Side-chain chemistry for a minibinder against antitoxin YwqK

How does a small helical protein cover a surface where oily and charged groups sit side by side? This site on antitoxin YwqK, from Chlamydiota, offers strands and loops whose aromatic and aliphatic side chains lie among lysines, arginines and carboxylates. A binder has to cover the first kind without stripping water from the second and giving nothing back.

The target sequence, possibly one domain of the protein: MKDIKVYKLDKNELIIFDPELHLDLKSDLKIEEKHEYYDDKKIQATMCYHENLLHGPATFYSAVGNVLSITWFFMGKRNGRVYRYYNSSKRYSKEIYINDLLEGEQKYFFEDGTKKTVMNYKDGVLDGEVLLFFENSSIKRHLIFKNGEKLQDKIFDESGKVLDESKFAL

The starting binder, 76 residues long: MTIEEQKEEIRRLNQQVAEATDDEKDGLMIELAMAYARLAKSLGVSPKAVVNSFNKEQAAKGAYIQPSRAWANQFR

This is the structural model for those sequences.
């Protein structure tokens, strides 16, 4: 299990956002749901608010009712997971924000469900490995970052042969 | 590039990421992250501070839900 980030609103309220949970608002805050609609009156979006700030999930739907995205907010800021889906309902991406900053491992998928891209962030900046894959799951590109600066950039063909490689001094 | 040109690059990249299709988004996010780091270096501040500054600009415009809306709208 990845590290869980927890924000505390005040002495008696504790909001726990677990990256592996879909909905986990442990708060006494009153939540108001608001809906937006397509022209034919089907739900296009459901958004959760506390005192006019986005708080909890914001979900968007296709015209046929499939979930297309879910974004978790904490008092107006992105906080928790962001899911996006292809129109087929297959996974497109899984992202993690902490206080509006990308944090940890962000994953993107081809529509067949295989990994397309993995990006590692710290405090909203690339830090660690970035991996891009071909649809056959072989590595297409391998980058390494530190505090937003590119340290390595290695490019492969589909067979695993290195086509190009650059390394950079810190 | 001047500081103002770097800022406009970041604004353009943020818009491109918000509107991106599957085939483009990850590449644009890498370019955006490097643009943040470049501006931070030019200003002598942390990359986190630069990211926060542009996040505040986007929040002031009510823009945080717009990428999710744009993503959904491509499948209308």
């Amino acid at each position: 299990m990845k590290d869980i980030k927890v924000y505390k609103l005040d002495k008696n309220e504790l909001i726990i956002f677990d990256p592996e949970l879909h909905l986990d608002l442990k708060s006494d805050l009153k939540i108001e749901e608001k809906h937006e609609y397509y022209d034919d009156k089907k739900i296009q979006a459901t958004m959760c608010y506390h005192e006019n700030l986005l708080h909890g999930p914001a979900t968007f739907y296709s015209a046929v009712g499939n979930v297309l995205s879910i974004t978790w907010f904490f008092m107006g800021k992105r906080n928790g997971r962001v899911y996006r889906y292809y129109n087929s309902s297959k996974r497109y991406s899984k992202e993690i924000y902490i206080n509006d900053l990308l944090e940890g491992e962000q994953k993107y998928f081809f529509e067949d469900g295989t990994k397309k891209t993995v990006m590692n962030y710290k405090d909203g900046v690339l830090d660690g490995e970035v991996l891009l894959f071909f649809e056959n799951s072989s590595i297409k590109r391998h980058l390494i970052f530190k505090n937003g600066e590119k340290l390595q950039d290695k490019i492969f063909d589909e067979s695993g042969k290195v086509l190009d490689e650059s390394k950079f001094a810190l | 590039m001047t500081i103002e040109e770097q800022k406009e690059e970041i604004r353009r990249l943020n818009q491109q990421v918000a509107e991106a299709t599957d085939d483009e988004k990850d590449g644009l996010m890498i370019e955006l992250a490097m643009a943040y780091a470049r501006l931070a270096k030019s200003l002598g501040v942390s990359p986190k501070a630069v990211v926060n500054s542009f996040n505040k600009e986007q929040a002031a415009k009510g823009a945080y839900i717009q990428p999710s809306r744009a993503w959904a709208n491509q499948f209308r």

All structures and changes in binding described here are computed predictions, with no laboratory measurement behind them. Each trial modifies the running best, which at first is the starting binder.

Trial 1. Q: In binder helix 2, Asp26 forms a salt bridge with target Lys116, Met29 rests on target Tyr108 and Met119, and Met34 on target Phe145 and Lys150. Is Asp26Asn + Met29Arg + Met34Lys a stronger or weaker binder than the running best?

A: Far weaker, in the prediction. No reliable pose emerges, so new contacts cannot be read. Adding positive charges near target lysines while removing an acid is plausibly costly, though no single substitution can be blamed.

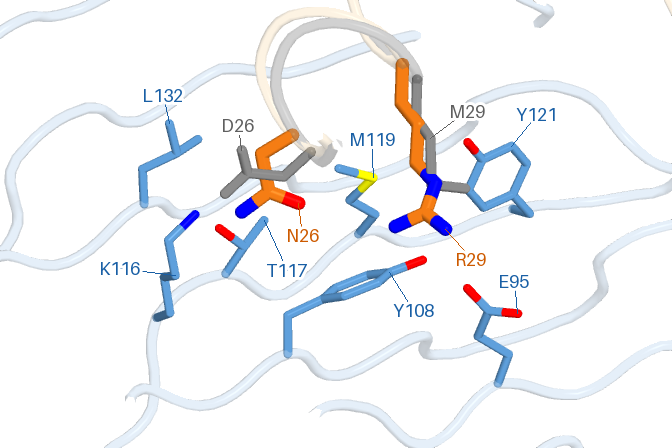
Met29Arg and Asp26Asn, laid onto the earlier design's pose near target Tyr108, Lys116 and Met119, with old side chains gray, new ones orange and target residues blue. Each close-up shows one of several predicted models, with close polar atoms joined by dashes; a bond that most other predictions lack is treated as absent in the text.

Trial 2. Q: Binder Lys25 pairs with target Glu95, while binder Tyr64, in helix 4, lies against target Phe73 and Arg78 and hydrogen-bonds to Asp100. What's the verdict on Lys25Met + Tyr64Val?

A: Neutral, with predicted binding about unchanged. Met25 only grazes target Tyr92, and Val64 has no lasting partner, so the lost interactions appear dispensable. The starting binder stays.

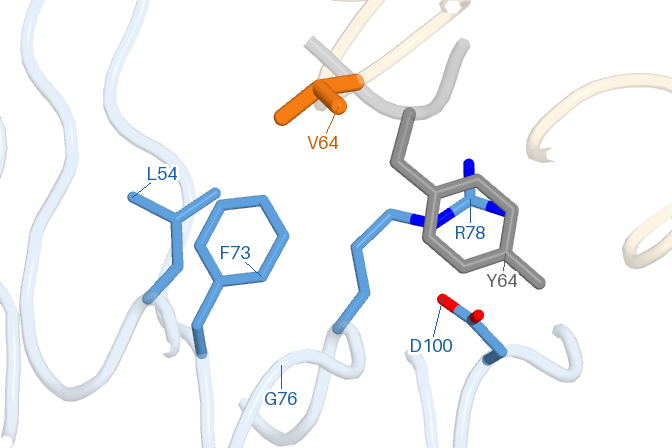
Tyr64Val, with target Phe73, Arg78 and Asp100.

Trial 3. Q: Binder Asp26 engages target Lys116 and Thr117, and the binder's terminal Arg76 brushes target Gln44. Would Asp26Arg + Arg76Leu hurt how this binder sticks?

A: Yes, it's predicted to hurt badly. The variant cannot be placed with confidence. Arginine beside target Lys116 is the likelier culprit, since it would turn attraction into repulsion, but it is not tested alone.

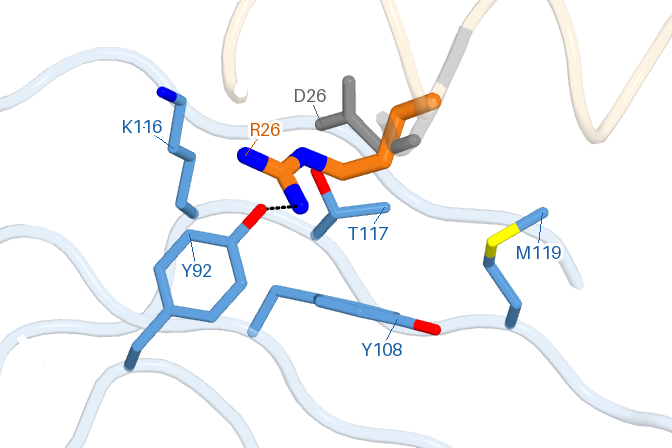
Asp26Arg, with target Tyr108, Lys116 and Thr117.

Trial 4. Q: In helix 2, binder Asp22 makes a backbone hydrogen bond to target Lys116, and Lys25 sits among target Arg84, Tyr92 and Glu95. Gain, loss or no change from Asp22Pro + Lys25Arg?

A: A predicted gain, and both substitutions carry forward. Pro22 lies against target Tyr86 and Tyr92, while Arg25 keeps the Glu95 salt bridge and leans on Arg84. Proline suits aromatic faces and may steady the start of the helix, although either substitution could contribute.

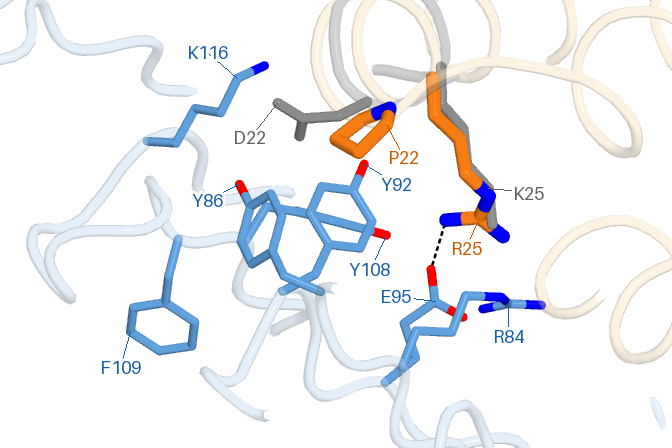
Lys25Arg and Asp22Pro, with target Arg84, Tyr86, Tyr92 and Glu95.

Trial 5. Q: In helix 4, binder Arg69 pairs with target Glu36 and touches Phe60, while binder Phe75 covers target Leu68 and Asn87. May I ask whether Arg69Lys + Phe75Arg is bad news for binding?

A: Neither good nor bad, as modelled. Lys69 loses steady contact and Arg75 just reaches target Asn87, suggesting that the old contacts contribute little. Neither substitution is kept.

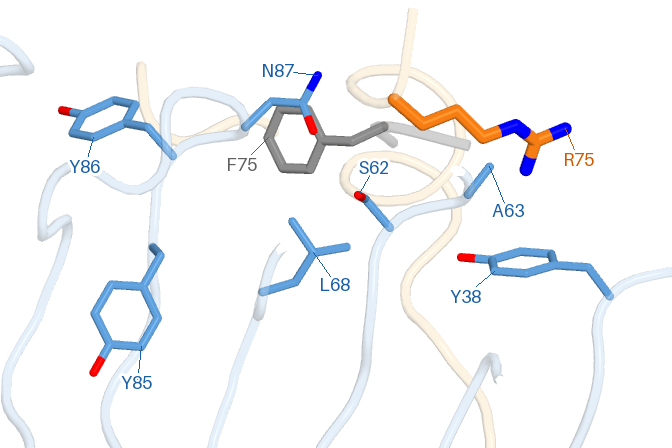
Phe75Arg, with target Leu68 and Asn87.

Trial 6. Q: Binder Ile65 nestles against target Met47, Phe60 and Phe73, and binder Arg69 bridges to target Glu36. Does Ile65Leu + Arg69Leu bind more strongly or more weakly than the running best?

A: Neither; it is predicted to be about on par. Leu65 keeps those neighbours and adds target Leu54, while Leu69 touches Phe60 without the salt bridge. This oily patch seems to accept either isomer at position 65.

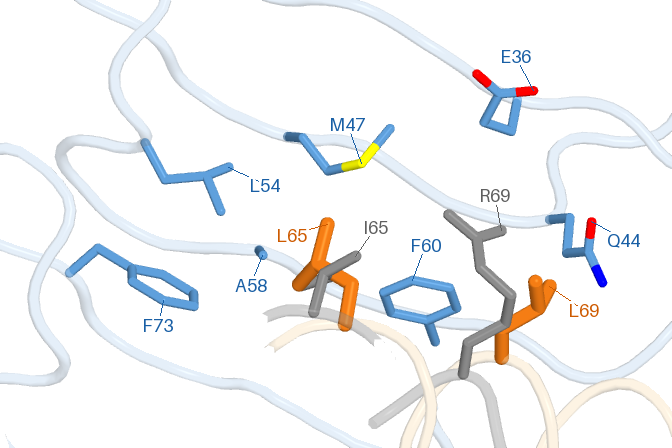
Ile65Leu and Arg69Leu, with target Glu36, Leu54, Phe60 and Phe73.

Trial 7. Q: Binder Arg25 pairs with target Glu95, and Met34 lies along target Phe145 and Lys150. What's the verdict on Arg25Val + Met34Glu?

A: Neutral; computed binding hardly moves. Val25 contacts target Tyr92 and Tyr108, while Glu34 stays on Phe145 and pairs with Lys150. The new salt bridge may offset the lost one, or neither may matter much.

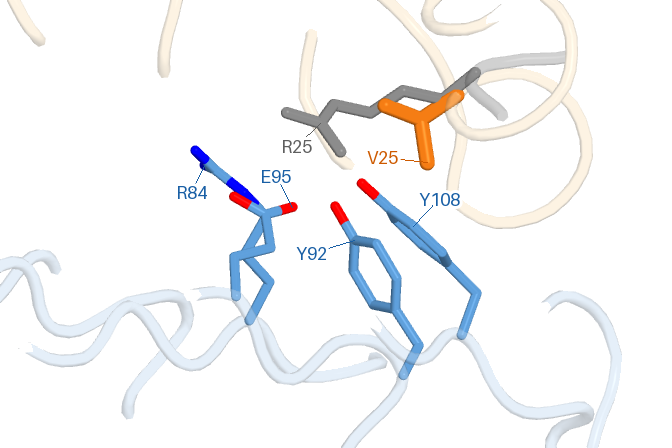
Arg25Val, with target Tyr92, Glu95 and Tyr108.

Trial 8. Q: Binder Arg25 contacts target Arg84, Tyr92 and Glu95, and Tyr64 contacts target Phe73, Gly76 and Asp100. Would Arg25Tyr + Tyr64Arg hurt binding?

A: No, no real effect is expected. Tyr25 hydrogen-bonds to target Arg84 and meets Tyr92 and Tyr108. Arg64 pairs with target Asp100 and bonds to the Gly76 backbone, but lies near the positive Arg78. Both sites seem to exchange comparable interactions.

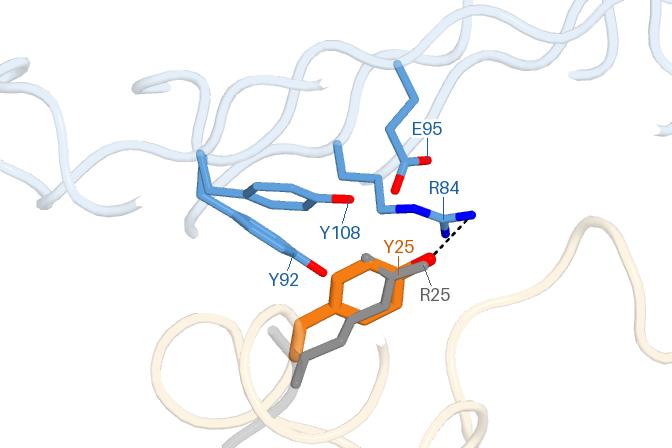
Arg25Tyr, with target Arg84, Tyr92 and Tyr108.

Trial 9. Q: Binder Lys7, in helix 1, has no regular target partner, whereas Asp26 meets target Tyr108, Lys116 and Thr117. Gain, loss or no change from Lys7Arg + Asp26Glu?

A: No predicted change, so the running best still dates from trial 4. Arg7 remains unengaged. Glu26 keeps the old partners, hydrogen-bonds to target Tyr92 and reaches Met119. Extra contacts evidently need not improve predicted binding.

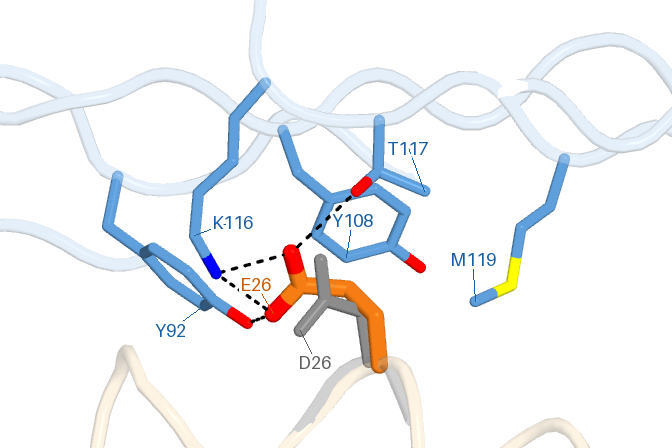
Asp26Glu, with target Tyr92, Lys116, Thr117 and Met119.

Trial 10. Q: Binder Ala33, in helix 2, sits on target Leu126, and Arg69 contacts target Glu36 and Phe60. May I ask whether Ala33Ser + Arg69Asp is bad news?

A: No, the prediction is good news, and both join the running best. Ser33 hydrogen-bonds to the backbone of target Leu126, Asp69 makes no persistent contact, and binder Lys41 gains a salt bridge with target Glu149. A small hydroxyl satisfying a backbone group is a plausible cause, though its effect is not isolated.

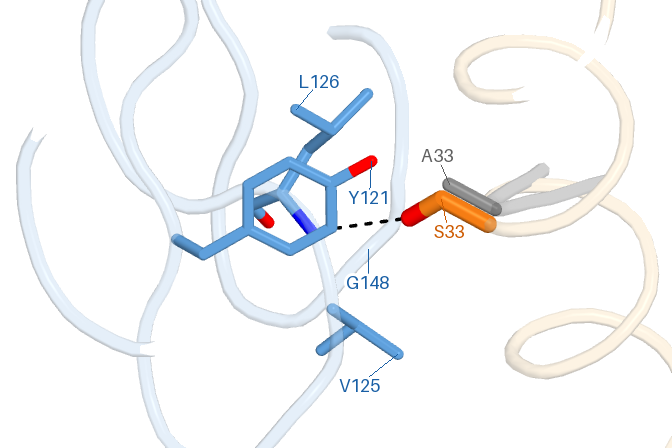
Ala33Ser, with target Val125, Leu126 and Gly148.

Trial 11. Q: Binder Arg25 pairs with target Glu95 and leans on Arg84, Tyr92 and Tyr108, while binder Ser33 bonds to target Leu126. Is Arg25Lys + Ser33Thr stronger or weaker than the running best?

A: Neither, with computed binding about level. Lys25 keeps the salt bridge but loses the packing. Thr33 retains the backbone bond and adds target Phe145 and Gly148, so there appears to be room for a methyl group.

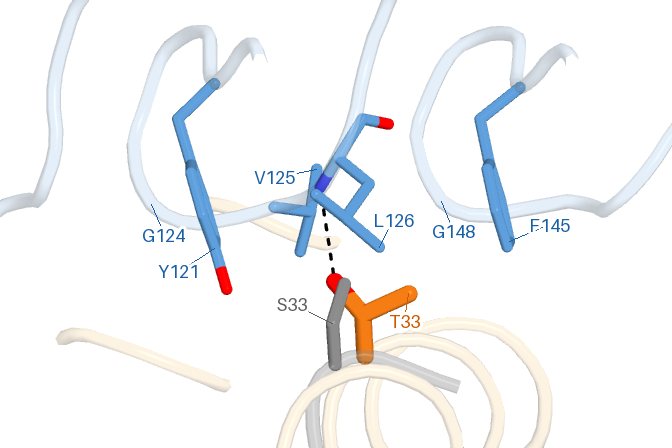
Ser33Thr, with target Leu126, Phe145 and Gly148.

Trial 12. Q: Binder Met29 now only skims target Leu102, Tyr108, Met119 and Tyr121, and binder Val51, in helix 3, rests on target Leu101 and Gly124. What's the verdict on Met29Trp + Val51Leu?

A: Unfavourable, with weaker predicted binding. Trp29 presses on target Tyr108 and Met119, Leu51 keeps the same partners, and binder Pro22 loses target Tyr86. Added bulk may shift the helices, but the contacts do not show which substitution is responsible.

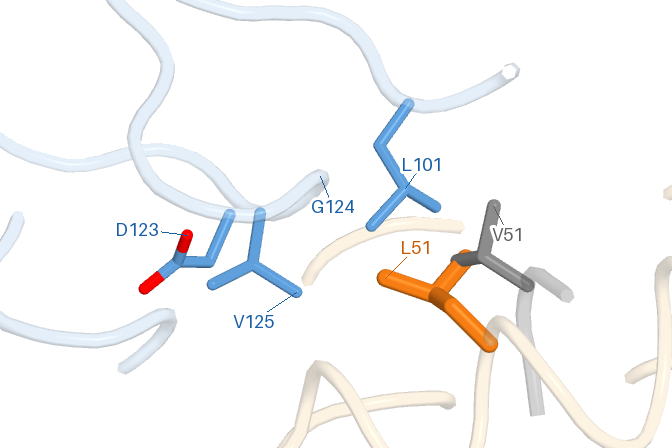
Val51Leu, with target Leu101 and Gly124.

Trial 13. Q: In helix 4, binder Ala72 lightly touches target Ala63 and Leu68, and Asn73 grazes target Tyr38 and Gln44. Would Ala72Met + Asn73Phe hurt the binder's hold?

A: No, little effect is predicted. Both new side chains settle on target Leu68, and Phe73 also covers target Gln44 and Phe60. Binder Phe75 loses target Asn87, so packing may simply be redistributed.

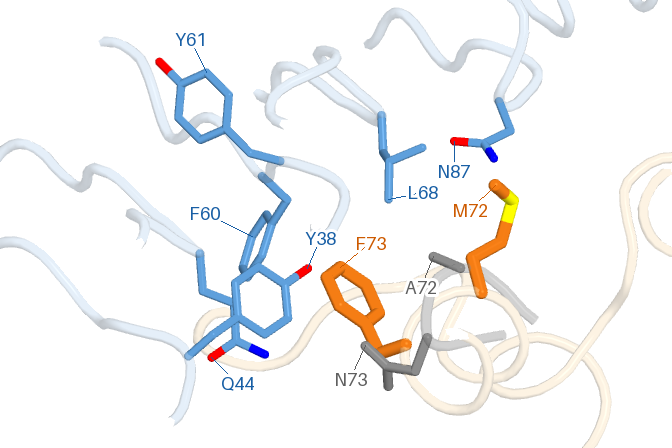
Asn73Phe and Ala72Met, with target Gln44, Phe60 and Leu68.

Trial 14. Q: Binder Arg25 bridges to target Glu95, and Pro47, in helix 3, lies against target Val125 and Asn147. Gain, loss or no change from Arg25Gln + Pro47Asn?

A: No change in modelled binding. Gln25 hydrogen-bonds to target Tyr92, while Asn47 stays on target Val125 and bonds to the Asn147 backbone. These bonds may compensate for what is lost.

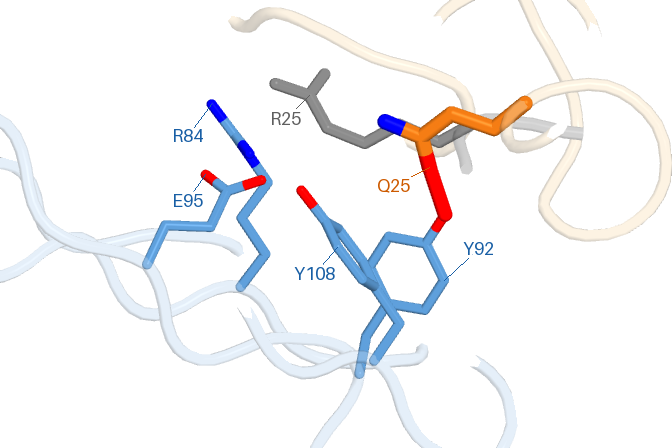
Arg25Gln, with target Tyr92 and Glu95.

Trial 15. Q: Binder Asp23, in helix 2, bonds through its backbone to target Lys116, and Arg25 pairs with target Glu95. May I ask whether Asp23Glu + Arg25Lys is bad news?

A: Neither good nor bad, by prediction. Glu23 keeps the backbone bond, which needs no particular side chain. Lys25 lies on target Arg84 and Tyr92 without the Glu95 salt bridge, which again looks optional.

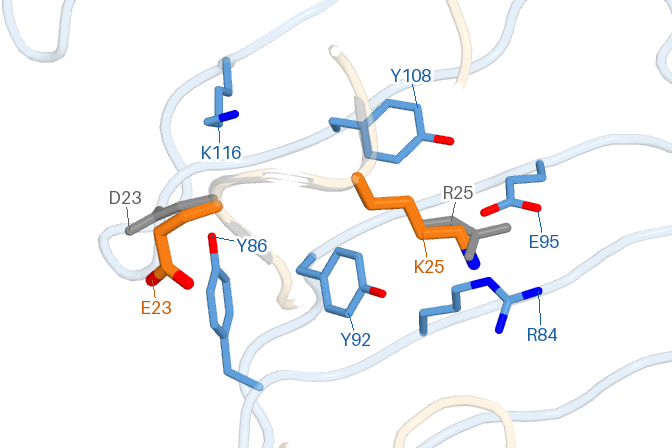
Arg25Lys and Asp23Glu, with target Arg84, Tyr92, Glu95 and Lys116.

Trial 16. Q: Binder Asp26 and Lys41 pair with target Lys116 and Glu149 respectively, and binder Asn73 brushes target Tyr38 and Gln44. Is Asp26Asn + Lys41Arg + Asn73Asp stronger or weaker?

A: Neither; it is predicted to match the running best from trial 10, which stays. Asn26 still bonds to target Thr117, Arg41 keeps its salt bridge, and Asp73 skims target Tyr85 and Asn87. Binder Asp23 takes over the pairing with Lys116, perhaps masking the lost charge. Tolerance of Asn26 here points suspicion in trial 1 toward the methionine replacements.

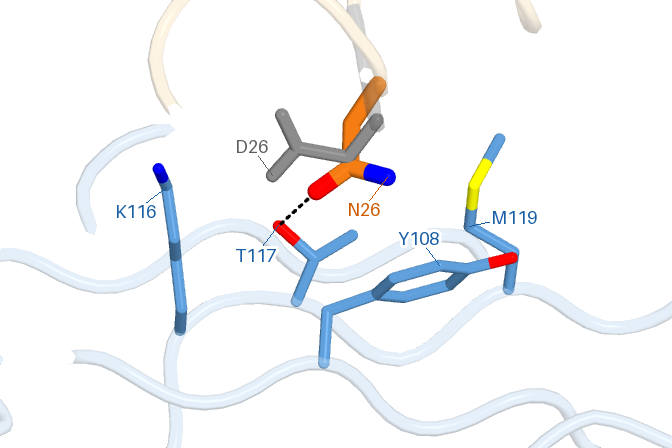
Asp26Asn, with target Lys116 and Thr117.

Trial 17. Q: Binder Asp26 meets target Tyr108, Lys116 and Thr117. In binder helix 4, Pro67 rests on target Gln44 and Phe60, and Ser68 currently lacks a stable partner. What's the verdict on Asp26Glu + Pro67Ser + Ser68His?

A: Favourable: predicted binding improves, and all three are kept. Glu26 adds target Tyr92 and Met119, and Ser67 scarcely reaches target Arg84. His68 lies against target Phe60 and Thr71 and hydrogen-bonds to target Ser69. Since Glu26 brings no gain in trial 9, the helix 4 changes, or the combination, probably explain this one.

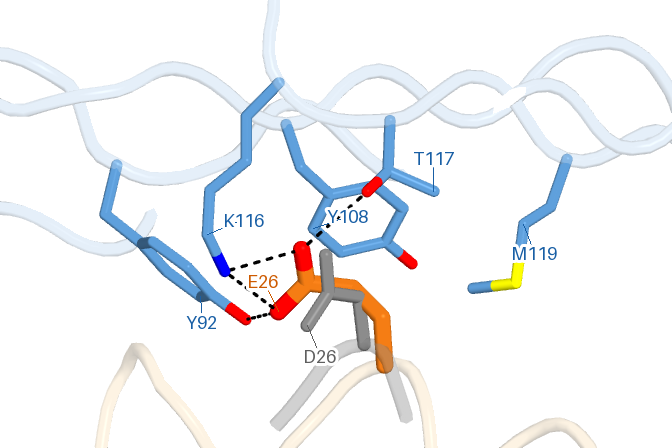
Asp26Glu, with target Tyr92, Tyr108, Lys116 and Thr117.

The best design overall carries Asp22Pro + Lys25Arg + Asp26Glu + Ala33Ser + Pro67Ser + Ser68His + Arg69Asp and is predicted to bind far better than the start.

Its sequence: MTIEEQKEEIRRLNQQVAEATPDEREGLMIELSMAYARLAKSLGVSPKAVVNSFNKEQAAKGAYIQSHDAWANQFR

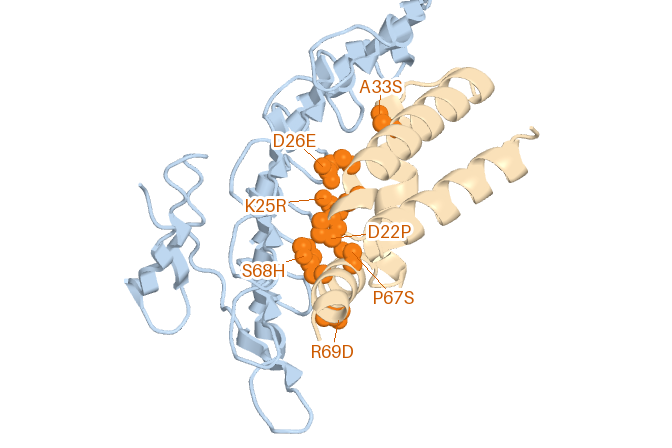
The final complex, with the target pale blue, the binder pale orange and side chains that differ from the start as orange spheres.

What, then, does this target want? Along binder helix 2, the predictions favour proline at 22 against target tyrosines, an acid at or near 26 for target Lys116, methionine at 29, and a small hydroxyl at 33 for the backbone of target Leu126. Binder position 25 accepts many side chains. In helix 3, they favour keeping valine at 51.

In binder helix 4, they favour an aliphatic residue at 65 and histidine at 68, alongside serine at 67, over the patch around target Phe60. Position 69 needs no salt bridge. Binder Trp71 bonds to the backbones of target Leu68 and Tyr85 and looks like an anchor, though it is never varied.

The predictions disfavour combinations that put positive charge at binder positions 26, 29 and 34, or extra bulk at 29 and 51. Because every trial changes several residues, each preference for a single position remains an inference.